# Mutating a minibinder against a Pseudomonas syringae β-1,3-glucan biosynthesis protein

The target's only histidine sat on a strand within the binding site, next to a largely hydrophobic surface of helices and strands. The target was a β-1,3-glucan biosynthesis protein from Pseudomonas syringae, possibly a single domain of it, and the binder was an 85-residue minibinder. All structures and binding outcomes here came from computation, and none was measured.

Target sequence: MKEASAFCKSAMPGAIKEVYANQYWVPFAHDYGGNYLGVDLDPEQRGTSGQVINFGRDEDERFVLALSMEAFVEWLVCQLESGNALIRDEDDGGRSLNIREPESYNFLDSLPVLFASQRDLPGDPA

Starting binder: MAFDDDDDRTFEETIIRILRRAQPSPEDGEEITEETLREFLEEAGDGSAESPKTLLLALARYGFVLSINNFFALIIAIFRFRRRQ

Co-folded model of the target and the binder:
Amino acid sequence: MKEASAFCKSAMPGAIKEVYANQYWVPFAHDYGGNYLGVDLDPEQRGTSGQVINFGRDEDERFVLALSMEAFVEWLVCQLESGNALIRDEDDGGRSLNIREPESYNFLDSLPVLFASQRDLPGDPA
Amino acid sequence: MAFDDDDDRTFEETIIRILRRAQPSPEDGEEITEETLREFLEEAGDGSAESPKTLLLALARYGFVLSINNFFALIIAIFRFRRRQ
């Protein structure tokens, strides 16, 4: 990347390159507003190639959601199996899925709550 | 067990319906037919029967970027078909 944005923070320290965009981020889902979930094939030194991340014009903080697409899908299915997810039918026939907390936010807006603990990972072992 | 009329749909038929709803506008100059989606799903599922991660990774590789709500519809469909009947 020739230019980096100072607002492109990796919540998990050292996991996601702190750039605005990266051709090696392969999107698979979007929010109609320029924000995505995708597979990161060019992680930072502590990240994992194939890790699932959020990115996009409004995603100032990026989280590692899973270490692979397989793990991410398994995590979502596990939330459904264990009753930790609410399924809502939308009036237009679409579906939304809310992980128990925050139960009222869309998925991208829930990431800072769901994955907050990864901010604390390195630095000092507790 | 008596479910709605949707009980007669196969997993593939359910996935195809979700993907057709999720398709980008024809304004992009490409229109994906139901038969093309079926061939795509057959290719994507060849290595692992109804593996959701293989399917989703293959969709991304072929340029299908779903809305998050349609992505969740796909996950919910996978979850429902994995339940024992």

Binder helix 4 supplied most of the starting contacts, while the loop before it paired backbones with target F28 and H30. Each mutant was built on and compared with the baseline, the best design up to that point. Mutations always refer to the binder.

## 1. F79Y

Binder F79, on helix 4, packed against target L80 and E81. Adding a hydroxyl was expected to reduce affinity. The mutant had no reliable pose, which left the cost of so small a change unexplained.

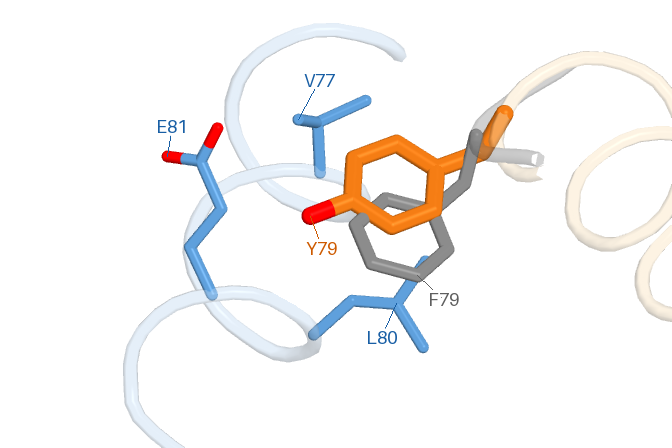
F79Y near target V77, L80 and E81, with the old side chain gray, the new one orange and target residues blue. Dashes in these pictures mark polar contacts in a single prediction; the text goes by what most predictions agree on, which may be fewer bonds.

## 2. R21L/I75M/I76Y/R80E

Binder R21, on helix 1, hydrogen-bonded to the target G93 backbone. On helix 4, I75 touched target V73 and L76, I76 touched target I87 and R95, and R80 lay near the like-charged target R95.

Together, the mutations were expected to reduce affinity, and no dependable pose emerged. Any benefit from reversing the charge at 80 may have been outweighed by the lost hydrogen bond or altered packing.

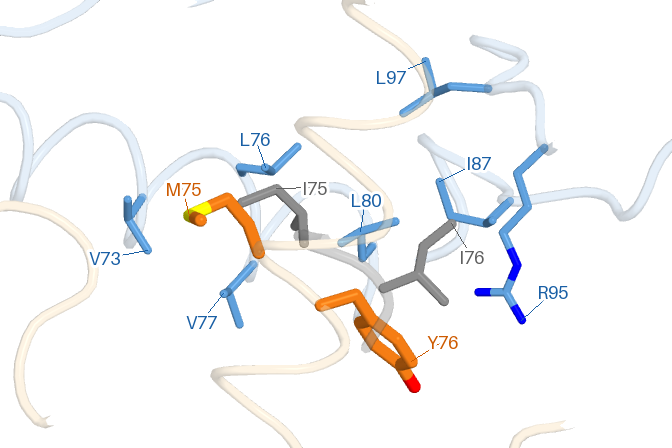
I75M and I76Y beside target V73, L76, I87 and R95.

## 3. K53R/A60K/N69R

On binder helix 3, K53 touched target M69 and formed salt bridges with target E70 and E74, while A60 met target F28. Binder N69, on helix 4, leaned on target R95.

Predicted affinity was essentially unchanged, so the starting design remained the baseline. R69 gained a salt bridge to target E90, but R53 only packed against target E70 and K60 had no steady partner. Gains and losses may have cancelled.

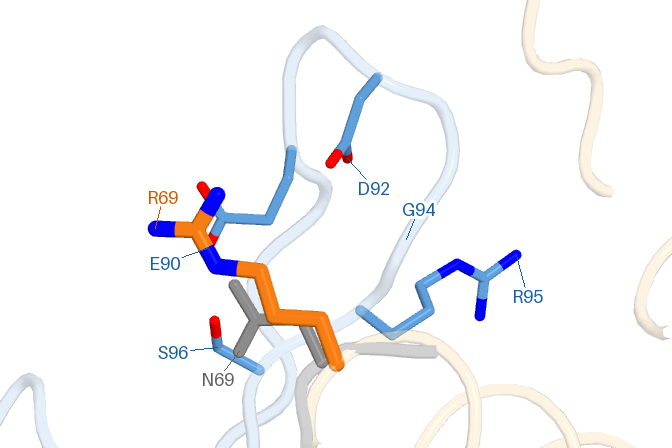
N69R with target E90, D92 and R95.

## 4. L66N/S67K/N69K/F72M

In the binder loop, L66 paired backbones with target F28 and H30, and S67 touched target Y32. Binder N69 met target R95, and binder F72 nestled against target L76, L97 and F107.

This combination was expected to reduce affinity. It could not be placed with confidence, though disturbing both the loop and an aromatic contact was a plausible cause.

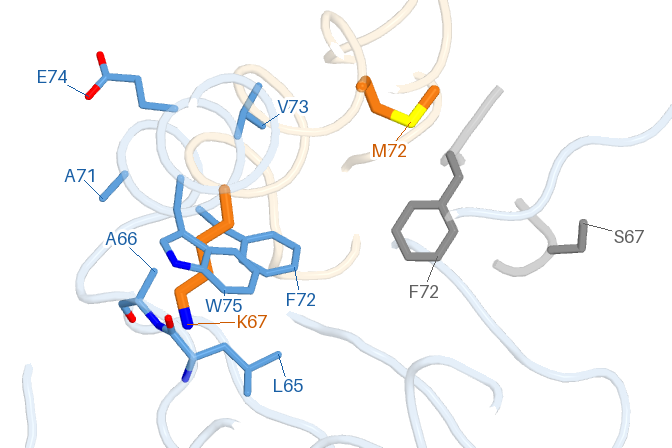
F72M and S67K, laid onto the earlier design's pose, with target residues including F72, V73 and E74.

## 5. I68M

Binder I68, early in helix 4, touched target A29, H30 and L108 and made a backbone hydrogen bond with that histidine. Methionine was expected to enhance affinity, and this mutant became the baseline.

M68 kept those contacts and also reached target L37, probably because its longer, unbranched chain extended farther into the hydrophobic surface. Nearby, binder F71 picked up target M69, and binder I76 picked up target L97.

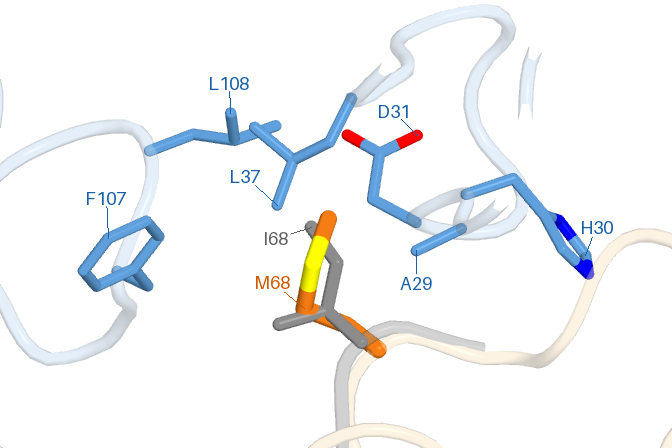
I68M among target A29, H30, L37 and L108.

## 6. F79M

In the new baseline, binder F79 covered target V77, L80 and E81. A reduction in affinity was expected from this swap. M79 kept the two hydrophobic partners but lost target E81, and binder N69 lost target G94. The flexible chain perhaps covered this helix face less well than the ring had.

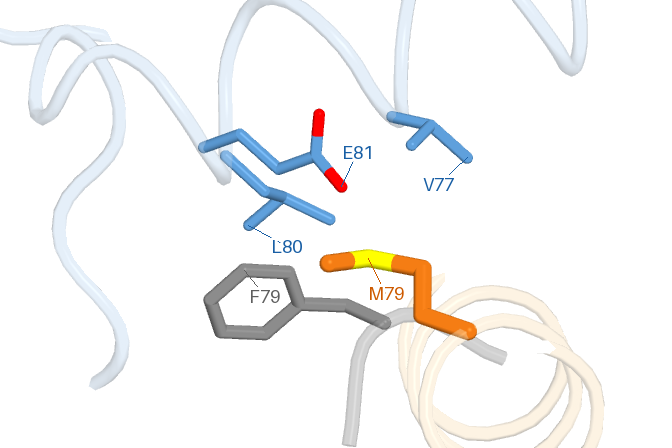
F79M against target V77, L80 and E81.

## 7. A49R/K53V/F79Y

Binder A49, in a loop, had no steady target contact. K53 now touched only target E70, and F79 lay against target V77, L80 and E81. The trio was expected to enhance affinity, and all three were carried forward.

V53 packed against target M69, E70 and V73, suggesting that a compact hydrophobic side chain suited this spot. R49 found no partner, Y79 touched only target L80 and E81, and binder F71, F72 and I76 each lost a contact. Since F79Y alone had lowered predicted affinity in mutant 1, it may simply have been tolerated here.

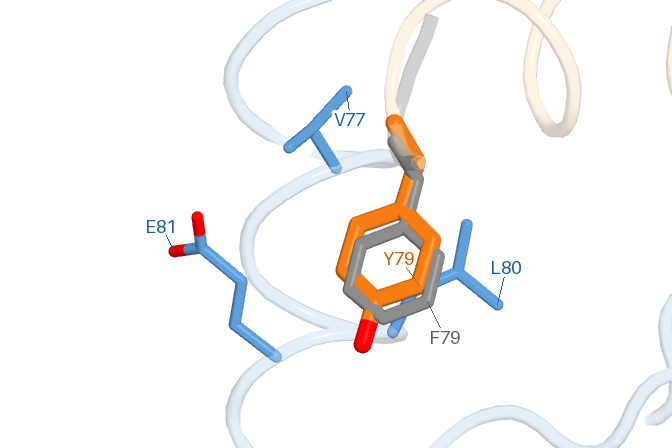
F79Y alongside target V77, L80 and E81.

## 8. D6E/Q23E/Y62L/V65T

Binder loop residues D6 and Q23 had no steady target contacts, nor did Y62 on helix 3. V65, in the loop before helix 4, rested on target P27 through H30. The set was expected to enhance affinity greatly and became the baseline.

E23 packed against and hydrogen-bonded to target Y32. T65, shaped like valine but carrying a hydroxyl, kept target P27 and F28 and hydrogen-bonded to target H30. Binder L66 added a backbone hydrogen bond to that histidine, and binder L56 and F71 gained packing. The new polar bonds were a likely reason, although indirect help from E6 or L62, both still without contacts, remained possible.

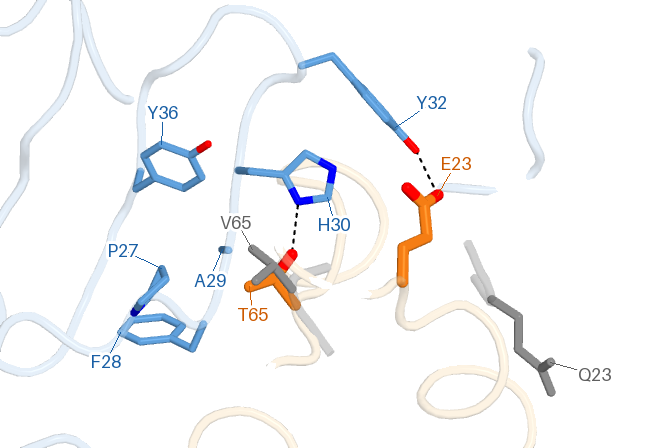
V65T and Q23E near target P27, F28, H30 and Y32.

## 9. R21V/L57V/A73V

Binder R21 bonded to the target G93 backbone, L57 on helix 3 touched target M69, and A73 on helix 4 touched target R95. Expected affinity fell sharply with the three valines.

Binder V73 added contact with target G94, but V21 and V57 had no steady partners, and binder L56 lost target F28. Valine was probably too short at 21 and 57, and its side chain could not hydrogen-bond.

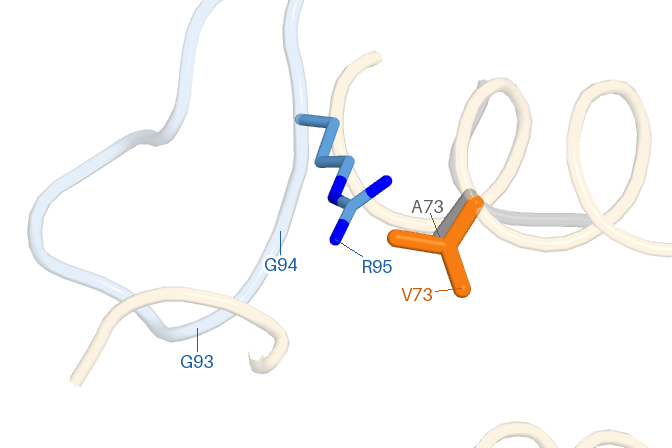
A73V next to target G93, G94 and R95.

## 10. R21H/E23D/F72W/Y79D

Binder R21 and E23 hydrogen-bonded to target G93 and Y32, respectively. Binder F72 touched target S96, L97 and F107, and Y79 covered target V77, L80 and E81. These mutations were expected to reduce affinity substantially.

D23 added a bond to target H30 and W72 added target L76. However, H21 lost its partner, D79 put negative charge near target E81, and binder N69 lost its backbone bond to target R95. Repulsion and lost bonds plausibly outweighed the additions.

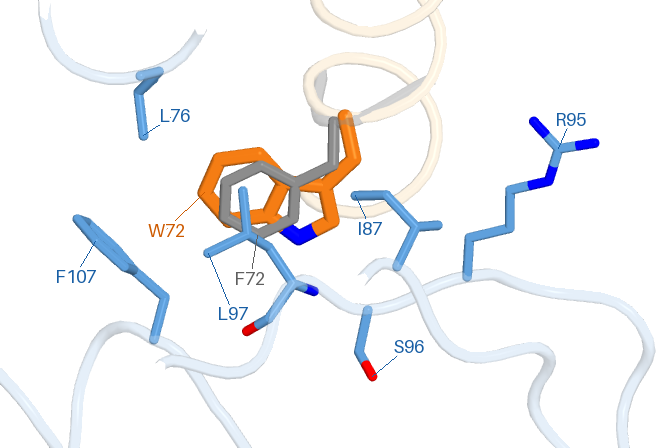
F72W among target L76, S96, L97 and F107.

## 11. R21W/L57Q/F72L

Binder R21 bonded to target G93, L57 met target M69, and binder F72 sat against target S96, L97 and F107. A large reduction in affinity was expected.

W21 touched target G93 without a hydrogen bond, Q57 still met target M69, and L72 retained only target L97. Binder L66 and N69 each lost a backbone hydrogen bond, suggesting that the interface had loosened beyond the mutated sites.

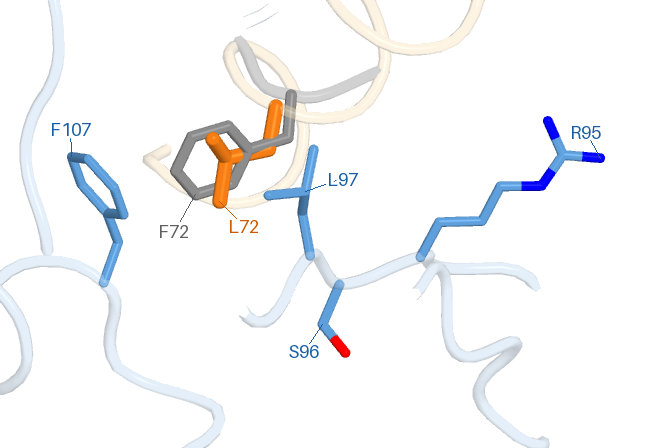
F72L with target S96, L97 and F107.

## 12. L66F/M68I/F71H

Binder L66 bonded through its backbone to target F28 and H30, and M68 touched target A29, H30, D31, L37 and L108. Binder F71, on helix 4, contacted target F28, A29, M69, F72 and L76.

Predicted affinity dropped steeply, with no trustworthy pose. Reversing the earlier methionine gain and putting a polar ring among hydrophobic residues could both have contributed.

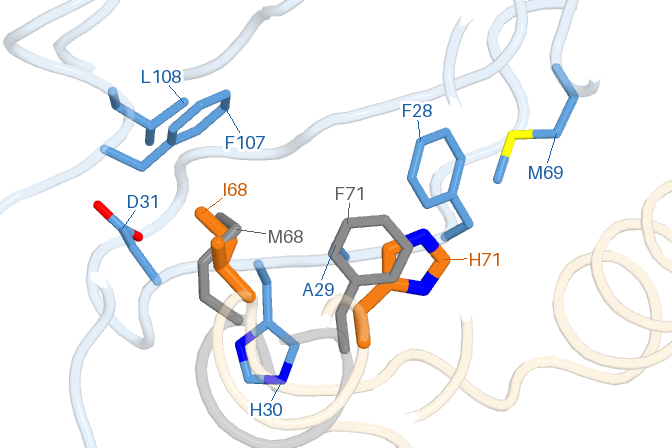
M68I and F71H near target F28, A29, H30 and M69.

## 13. E27F/N69D/F71I

Binder loop residue E27 hydrogen-bonded to target Y36. N69 touched target E90 and G94 and paired backbones with target R95, while F71 occupied its hydrophobic patch. The changes were expected to reduce affinity markedly.

The pose was uncertain. On chemical grounds, F27 could not keep the side-chain hydrogen bond, D69 might repel target E90, and I71 offered less packing surface.

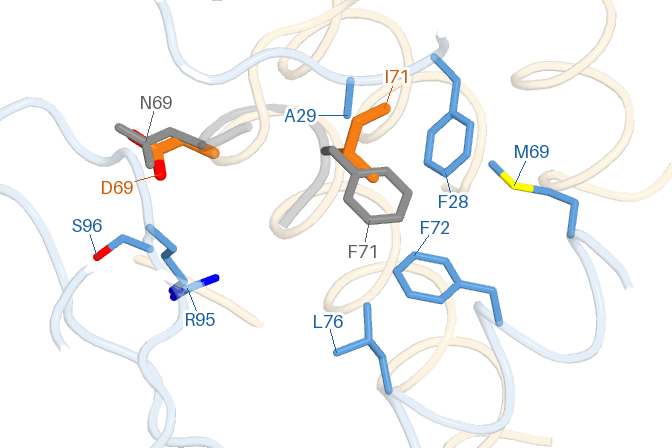
F71I and N69D with target F28, F72, L76 and R95.

## 14. E23Y/F72E/I76S/R83K

Binder E23 bonded to target Y32, binder F72 touched target S96, L97 and F107, and I76 touched target I87 and R95. R83, on helix 4, had no steady partner. Affinity was expected to be far lower.

Y23 and K83 made no steady contacts, E72 lost target F107, and S76 lost target R95. Binder T65 and L66 also each lost a hydrogen bond to target H30. Polar side chains probably suited the hydrophobic surface at 72 and 76 poorly.

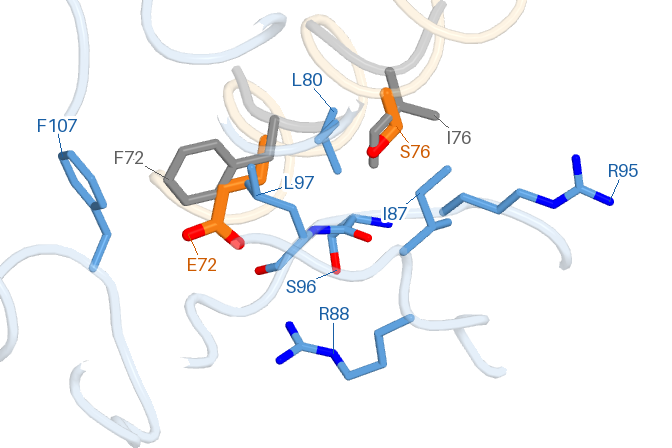
F72E and I76S beside target I87, R95, L97 and F107.

## 15. I75M

Binder I75 packed against target V73 and L76. This single mutation was expected to reduce affinity greatly.

M75 kept both partners, yet binder N69 lost its backbone bond to target R95, and binder A73 and I76 lost their packing against that arginine. The branched isoleucine may have held helix 4 in a position that methionine did not.

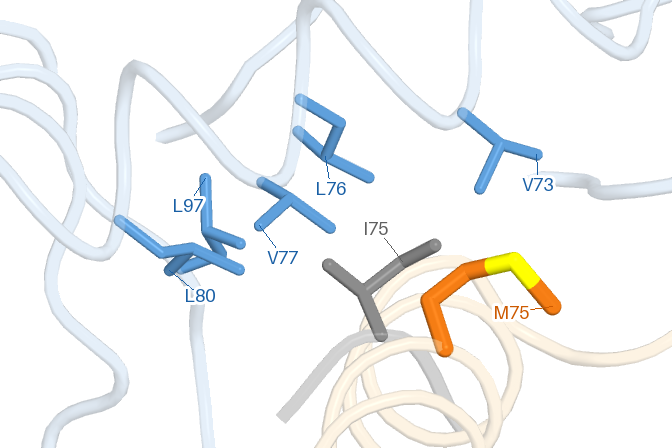
I75M against target V73 and L76.

## 16. R21H/A60V/M68Q/F72L

Binder R21 bonded to target G93, and A60 touched target F28. M68 reached target L37 and L108, and binder F72 met target S96, L97 and F107.

The expected loss of affinity was large, and no convincing pose remained. A more polar residue at 68 and the loss of the ring at 72 may have weakened packing, but neither was tested alone.

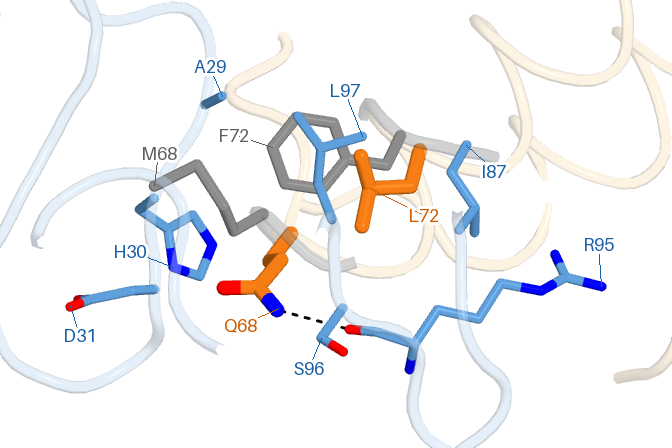
M68Q and F72L near target A29, H30, S96 and L97.

## What this target wants from a binder

The best design was mutant 8, carrying D6E/Q23E/A49R/K53V/Y62L/V65T/I68M/F79Y. It had a confidently modelled interface and was expected to bind far better than the starting design.

Final binder: MAFDDEDDRTFEETIIRILRRAEPSPEDGEEITEETLREFLEEAGDGSRESPVTLLLALARLGFTLSMNNFFALIIAIYRFRRRQ

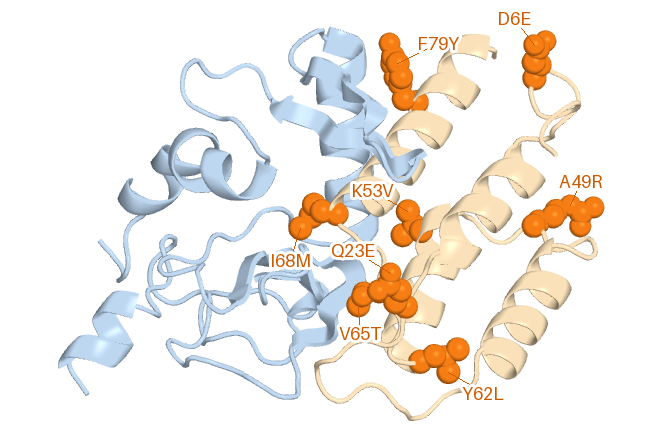
The final complex, with the target pale blue, the binder pale orange and side chains that differ from the start as orange spheres.

The predictions favored a hydrophobic face on binder helix 4. Single mutations supported methionine over isoleucine at 68, isoleucine over methionine at 75, and phenylalanine over methionine at 79, where tyrosine's effect appeared to depend on context. Grouped mutations suggested keeping binder F71, F72 and I76, along with V53 and L57 against target M69.

Around that face, the favored design used hydrogen bonds: binder R21 to target G93, E23 to target Y32, E27 to target Y36, and T65 to target H30. Backbone pairing tied binder L66 and M68 to the target's histidine-bearing strand, and binder N69 to target R95.

The predictions argued against polar or smaller residues in the hydrophobic face, acids near target E81 or E90, and replacing binder R21, although that evidence came from combined mutations. They also disfavored changes that preserved local packing while loosening helix 4 from target R95.